Interviewer: The binder covers a patch of helices and loops on the iron-sulfur subunit of a bacterial oxidoreductase.

The target sequence is: MGYHRITLTVNGVMELVDVPSNMTLLQMLREKLGLTGTKNGCASGECGACTVMLNGEPVNSCMVLAVECDGADVVTVEGLAKNGQLDPLQEAIIETGGVQCGFCTPGILISSRALLNRNPKPTEFEIREAISGNLCRCTGYNRIVEAVKKVAGTE

The starting minibinder, 87 residues long, is: GEEEIEKEAKYAAFKIMLYGDYDDDDDYYKYDKQLKDYMKEKLKNNPKKGRKVASRVTDIMREQGFDDFEVEFDEDDDNLRVYRRKR

This is the structural model for those sequences.
């Protein structure tokens, strides 16, 4: 089984990548594109450290084959901040002290941004539900929830 | 001014903290080309600003619990250099 050439948009940049048929999206992002902000946690979809946005939806990149992403639009944590401008979520997370070890934070930020794109005024329950697939042992989720509320302008 | 230093330092600190791989054994911390290009443009020919930004990045990272990193300004490269010390 050989390599497949795919074309996709990653963080707003069109990429042409030759990938083996069994390479996951996570592996492609880290190994082929050098985008190491997406972390390799459990490789089984349980911890959510590998969460990226695929065509606007949060997915566990370790459970998606790179060849399936031909023509797709992928956003990683690196893509949330451009040209000296942090995403408001990134700013808020720093202000609340929510970045403790950086392992869980990339996936949490992607899940939170996907939520805010769909629902700019989420309730606390909706926030907690959106990040429930992102295991974090470094923080209590309270600081993260506080940051999302701050960005949304909700209670 | 001080506001510009803070803005640039927050931007750099955040990208450095999130793009790092905690299992990496290198004494020398790589960060992405986008950040390298941005910081070079903002700091070229201004070593005083570069040193202030690097110092503030170090402080921000320590405030977030990343206290085994040090960020310096490299005048030869007009860019930030990141060191990580293992415990």
């Amino acid at each position: 089984m050989g390599y497949h050439r795919i074309t996709l948009t990653v963080n707003g940049v069109m990429e042409l990548v030759d990938v083996p048929s069994n390479m996951t999206l996570l592996q492609m992002l880290r190994e082929k594109l050098g985008l190491t902000g997406t972390k390799n946690g459990c490789a089984s979809g349980e911890c959510g450290a590998c969460t990226v946005m695929l065509n606007g939806e949060p997915v566990n990149s370790c459970m998606v084959l790179a060849v399936e992403c031909d023509g797709a639009d992928v956003v990683t944590v690196e893509g949330l901040a451009k040209n000296g401008q942090l995403d408001p979520l990134q700013e808020a997370i720093i202000e609340t002290g929510g970045v403790q070890c950086g392992f869980c934070t990339p996936g949490i930020l992607i899940s939170s941004r996907a939520l805010l794109n769909r629902n700019p005024k989420p309730t606390e329950f909706e926030i907690r539900e959106a990040i429930s697939g992102n295991l974090c042992r470094c923080t209590g989720y309270n600081r993260i929830v506080e940051a999302v509320k701050k960005v949304a302008g909700t209670e | 001014g001080e506001e510009e230093i803070e803005k640039e330092a927050k931007y750099a600190a955040f990208k450095i903290m999130l793009y790092g791989d905690y299992d990496d054994d290198d004494d020398y911390y790589k960060y992405d080309k986008q950040l390298k290009d941005y910081m070079k443009e903002k700091l070229k020919n201004n070593p005083k600003k570069g040193r202030k930004v690097a110092s503030r990045v170090t402080d921000i990272m320590r405030e977030q619990g990343f206290d085994d990193f040090e960020v310096e300004f490299d005048e030869d490269d007009d860019n930030l250099r990141v060191y990580r010390r293992k415990r």

How does it sit on that surface?

Designer: Its first helix lies across the patch, with F14 on target L86, Q90, I94 and L109, and L18 on target T105 and P106. Around the edges, binder Y11 and Y38 meet the target loop at G84, D21 pairs with target R30, and Q64 reaches target I94. All structures and binding effects here come from computation, not laboratory measurement.

Interviewer: What does Y19E do, at the end of the binder's first helix?

Designer: It is predicted to be beneficial, and this design becomes the incumbent. Glutamate still rests on target V77 and E78, but loses tyrosine's contact with G37 and the backbone hydrogen bond to T36. Binder K10 gains contact with target L86. These changes do not readily explain the gain, especially with an acid now beside another acid.

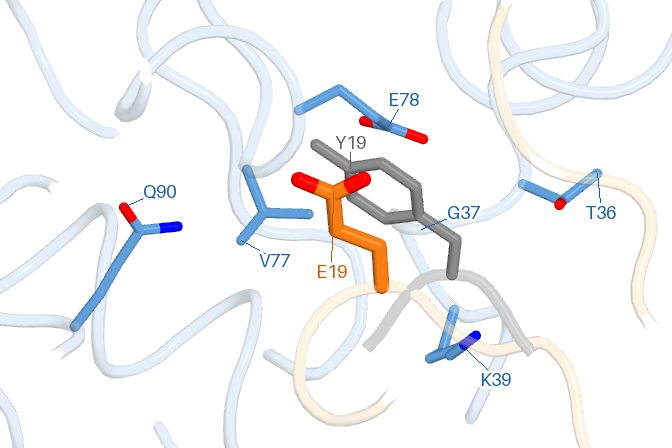
Y19E near target T36, G37, V77 and E78, with the old side chain gray, the new one orange and target residues blue. In every panel, a dashed line is a polar contact in that particular model; a bond that most other predictions lack is treated as absent in the text.

Interviewer: And K15H, a turn back along that helix?

Designer: That design is less likely to bind, by the model. Lysine hydrogen-bonds to the backbone of target E78 and lies against A81, whereas histidine only grazes A81. The shorter, stiffer side chain probably cannot reach that backbone.

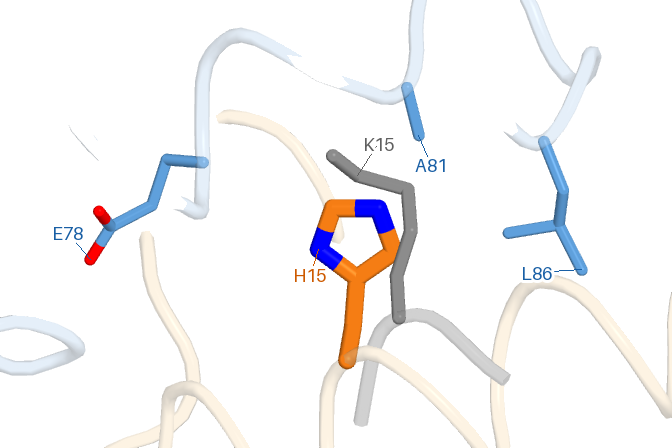
K15H beside target E78, A81 and L86.

Interviewer: What about Q34V, in the second helix?

Designer: It is predicted to be neutral, so the incumbent stays. Glutamine merely brushes target E78 and A81, and valine makes no lasting contact. There seems little to lose here.

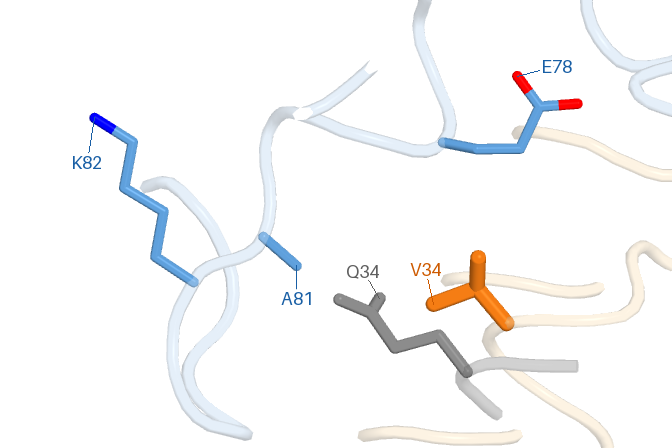
Q34V near target E78, A81 and K82.

Interviewer: How does M17W fare in the first helix?

Designer: The mutation is predicted to be damaging. Methionine skims target I94, while tryptophan settles against V99, G102 and T105. However, binder L18 loses target Q90 and I94, so the large ring may win its contacts at a neighbor's expense.

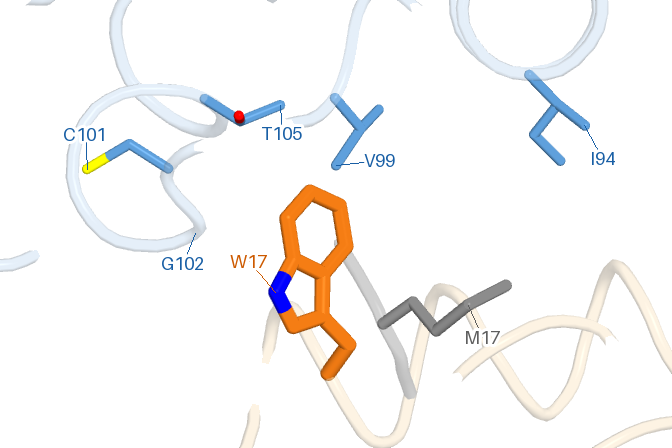
M17W among target I94, V99, G102 and T105.

Interviewer: Suppose F14L is combined with D21L, in the loop after that helix.

Designer: The pair is predicted to be deleterious. Leucine at 14 keeps target L86 and I94 but loses E91. Leucine at 21 gives up the salt bridge to target R30 and the contact with T36, and binder G20 loses its backbone bond to target K39. Losing the charge pair is a plausible cause, though the mutations are not separated.

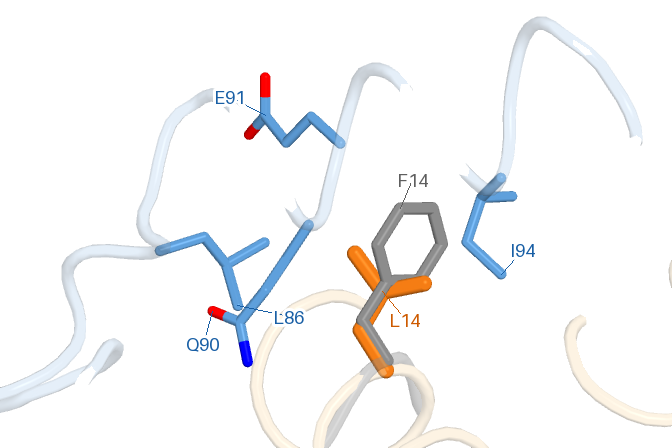
F14L beside target L86, Q90, E91 and I94.

Interviewer: And F14M with G20I?

Designer: By the model, this design is more likely to bind, and it takes over as the incumbent. Methionine keeps target L86 and I94, trading E91 for Q90 and V99. A flexible nonpolar chain may suit this largely hydrophobic patch. Isoleucine retains glycine's backbone bond to target K39, and binder Y11 gains a hydrogen bond to the backbone of target N83. Neither mutation can be credited alone.

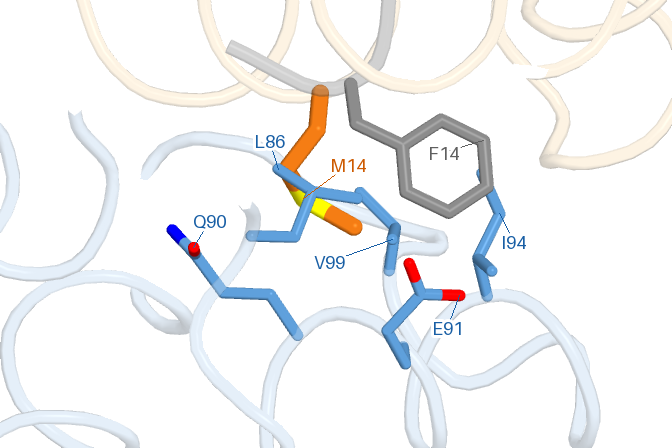
F14M among target L86, Q90, E91, I94 and V99.

Interviewer: What happens with E19F?

Designer: It is predicted to be strongly damaging. In the current incumbent, the backbone of E19 hydrogen-bonds to target T36 and G37. Phenylalanine leans on G37 and E78 but makes neither bond, and binder Y11 loses its bonds to target N83 and G84. Since tyrosine also trails glutamate, an aromatic ring may fit poorly here.

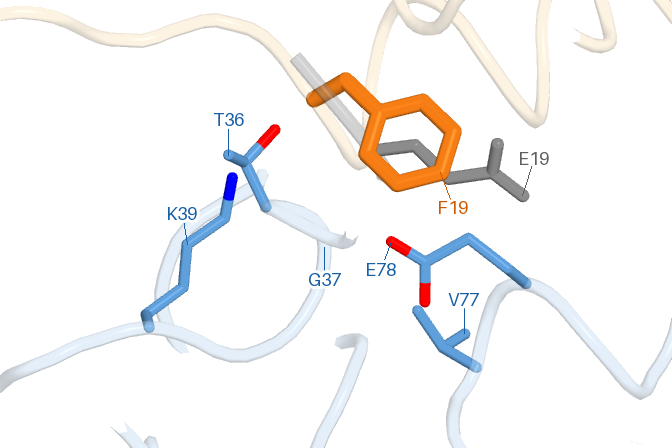
E19F beside target T36, G37 and E78.

Interviewer: Take L18V together with Q64L, in the third helix.

Designer: These are predicted to be tolerated, leaving the incumbent in place. Valine keeps the backbone bond to target K39 and the contacts with V77 and T105, losing P106. Leucine at 64 stays on target I94 and G97 without glutamine's hydrogen bonds to the backbone of I94, V99 and Q100. Those bonds appear dispensable, at least in this pairing.

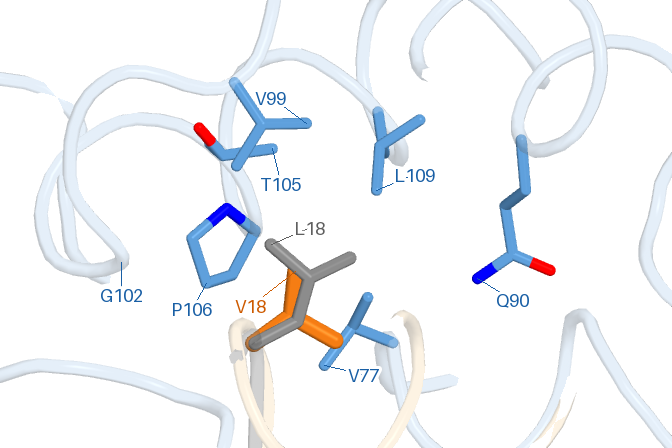
L18V near target V77, T105, P106 and L109.

Interviewer: What if M14F restores the ring, alongside Q34D?

Designer: The model makes that design less likely to bind. Phenylalanine touches target L86, Q90 and I94 but misses V99, and aspartate only skirts target A81, K82 and N83. This fits a preference for methionine at 14, though the added charge could also matter.

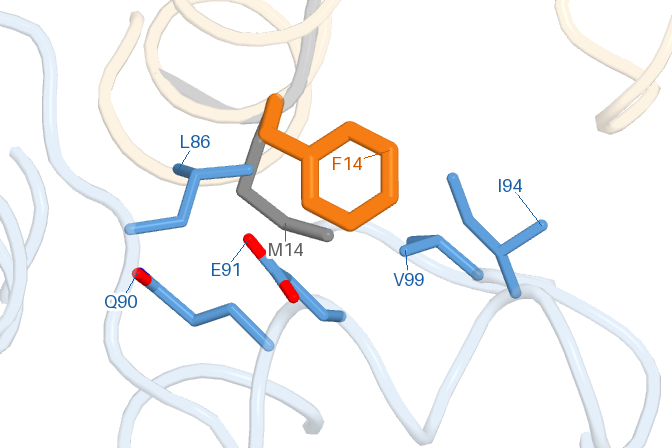
M14F beside target L86, Q90, I94 and V99.

Interviewer: How about K7T, early in the first helix, with Q64R?

Designer: Together they are predicted to be severely deleterious. Threonine loses lysine's faint contact with target G84 and Q85. Arginine keeps only target I94, giving up G97, V99 and the hydrogen bonds. A charge may sit badly on that nonpolar surface, but K7T could share the blame.

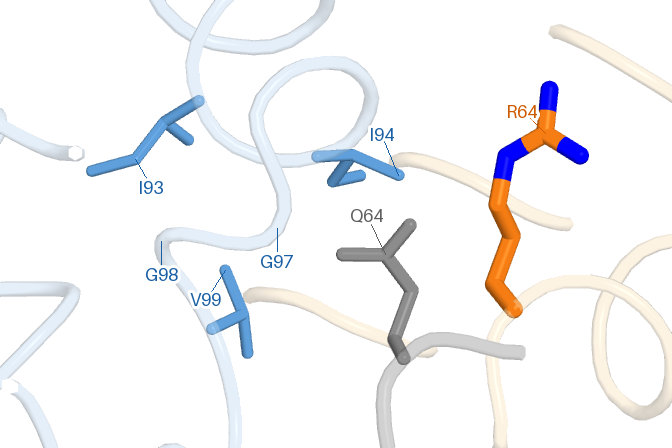
Q64R near target I94, G97 and V99.

Interviewer: And K7Q with Q64V?

Designer: That combination is predicted to be damaging. Glutamine at 7 hardly reaches target E91. Valine rests on target I94 and G97 without hydrogen bonds, and binder F66 comes away from target V99 and Q100. Leucine is tolerated with the same contacts at 64, so the cost may lie in valine's shorter, branched shape or in losing K7.

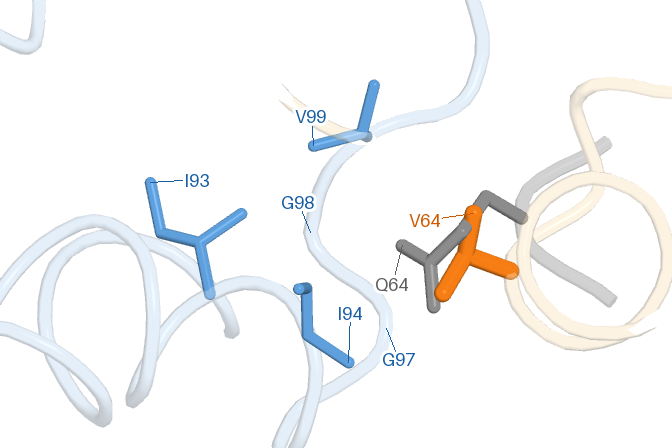
Q64V near target I94, G97 and V99.

Interviewer: What follows from L18A with E19P?

Designer: The design is far less likely to bind, by the model, which finds no reliable placement for it. New contacts therefore cannot be described. Alanine removes most of the side chain that covers target V77, T105 and P106. Proline lacks an amide hydrogen and may distort the backbone that bonds to target T36, G37 and K39.

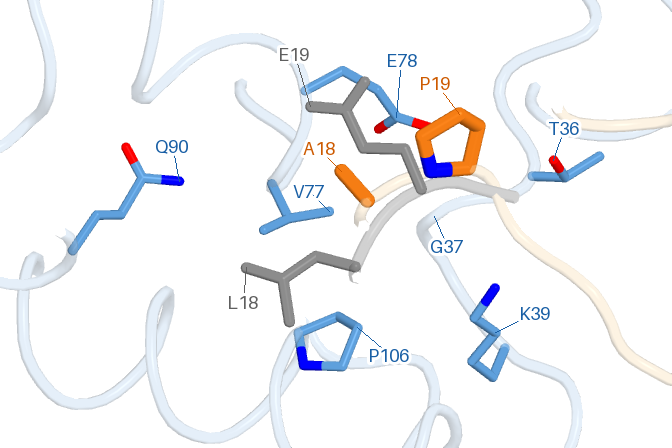
L18A and E19P with target T36, G37, K39, V77 and P106.

Interviewer: What does Q64N do by itself?

Designer: The prediction is neutral, and the incumbent stands. Asparagine preserves glutamine's contacts with target I94, G97, V99 and Q100, adding a hydrogen bond to the backbone of G98. The shorter amide seems to do much the same job.

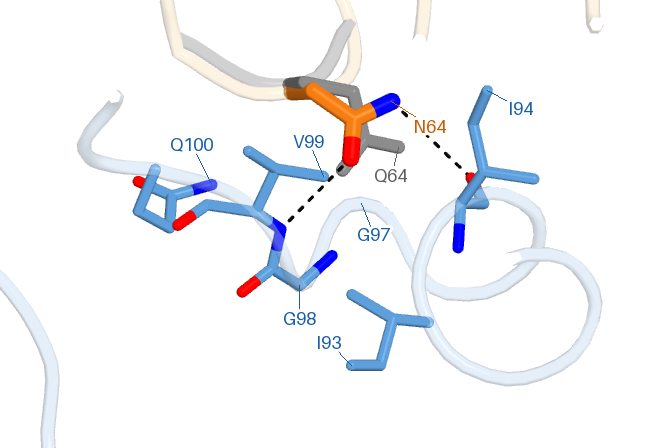
Q64N beside target I94, G97, G98, V99 and Q100.

Interviewer: Consider K15R with Y38D, in the second helix.

Designer: A strongly deleterious effect is predicted. Arginine scarcely touches target E78, though lysine's contacts are also faint in this incumbent. Aspartate loses tyrosine's contact with target N83 and G84, and binder Y11 loses its hydrogen bonds to the same residues. The two tyrosines may hold that loop together, although Y38D is not isolated.

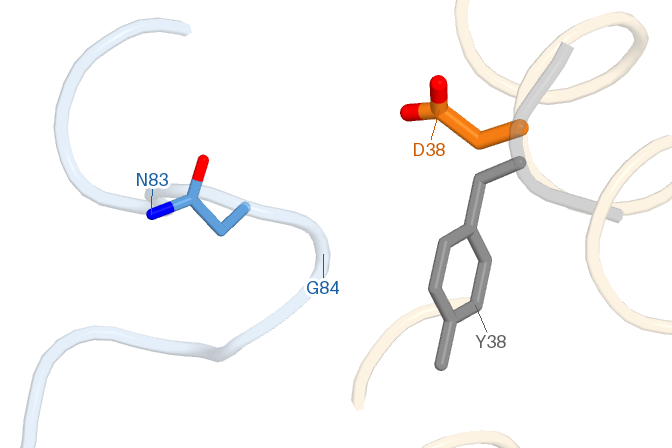
Y38D near target N83 and G84.

Interviewer: And K15M with Y22M, in the loop after the first helix?

Designer: This design is less likely to bind, according to the model. Methionine at 15 does rest on target E78, but it removes a positive charge near that acid. At 22, tyrosine's contacts with target K39 and G102 give way to a glancing touch on C101. Either loss could contribute.

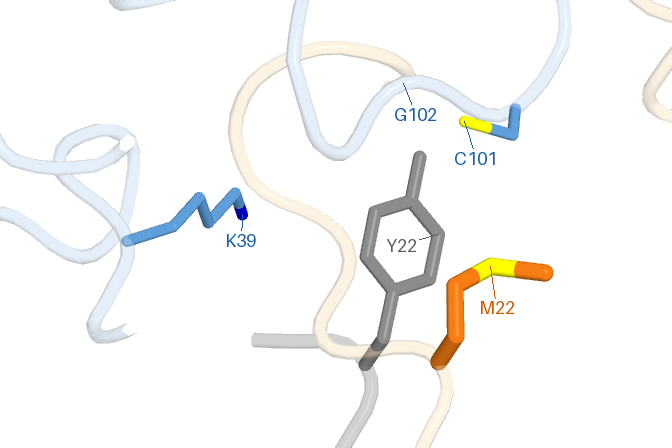
Y22M near target K39, C101 and G102.

Interviewer: What about E6K, early in the first helix, with Q64W?

Designer: The pair is predicted to be advantageous and gives a new incumbent. Position 6 has no stable target contact before or after. Tryptophan drops glutamine's hydrogen bonds and lies on target I94 and V99, while binder M14 gains target I93 and L18 gains L109. A broad ring plausibly suits this nonpolar surface, but the charge reversal at 6 might also help.

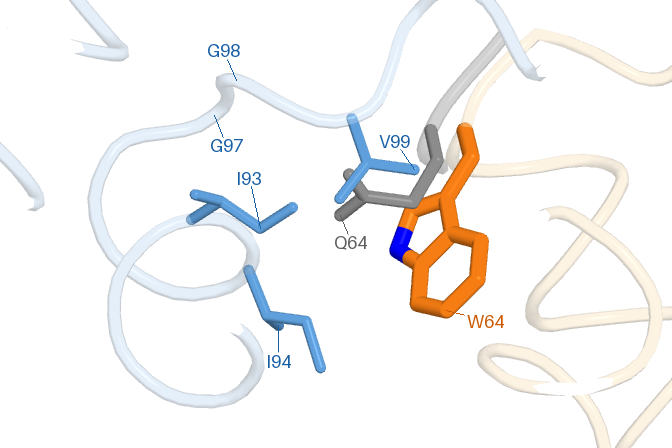
Q64W beside target I93, I94 and V99.

Interviewer: How do Y11Q and E19R fare, both in the first helix?

Designer: They are predicted to be highly damaging, and the binder has no dependable modelled position. Y11Q removes the ring that lies along the target loop from A81 to L86 and hydrogen-bonds to N83 and G84. E19R reverses the charge at the residue bonded to target T36 and G37. Even with target E78 nearby, the combination gains nothing, and either mutation could be responsible.

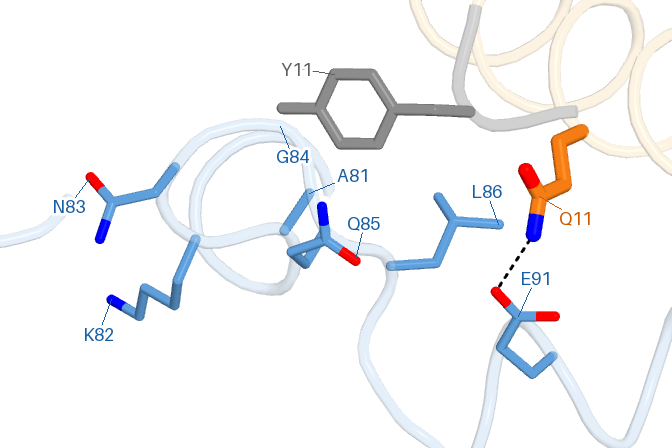
Y11Q beside target A81, K82, N83, G84, Q85 and L86.

Interviewer: Which design is best overall?

Designer: The one carrying E6K, F14M, Y19E, G20I and Q64W. By the model, it is far more likely to bind than the start, and its interface is confidently predicted.

Its sequence is: GEEEIKKEAKYAAMKIMLEIDYDDDDDYYKYDKQLKDYMKEKLKNNPKKGRKVASRVTDIMREWGFDDFEVEFDEDDDNLRVYRRKR

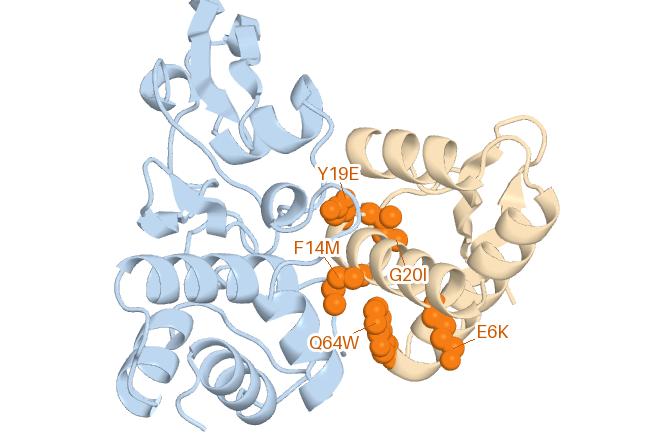
The whole final complex, with the target pale blue, the binder pale orange and side chains that differ from the start as orange spheres.

Interviewer: So what does this target want from a binder?

Designer: The predictions favor a nonpolar center, with methionine at binder position 14 on target L86, I93 and I94, and leucine, or perhaps valine, at 18 on V77 and T105. They favor glutamate at 19, with the backbone from 18 to 20 bonded to target T36, G37 and K39. Tryptophan at 64, against target I94 and V99, appears in the best design, though amides and leucine seem tolerated.

Around the edge, they favor keeping binder Y11 and Y38 on the target's N83 loop, K15 near target E78, D21 paired with target R30, and Y22 on target K39 and G102. They argue against histidine at 15, tryptophan at 17 and aromatic rings at 19. From paired mutations, and so less certainly, they also argue against proline or arginine at 19, arginine or valine at 64, and replacing those edge tyrosines.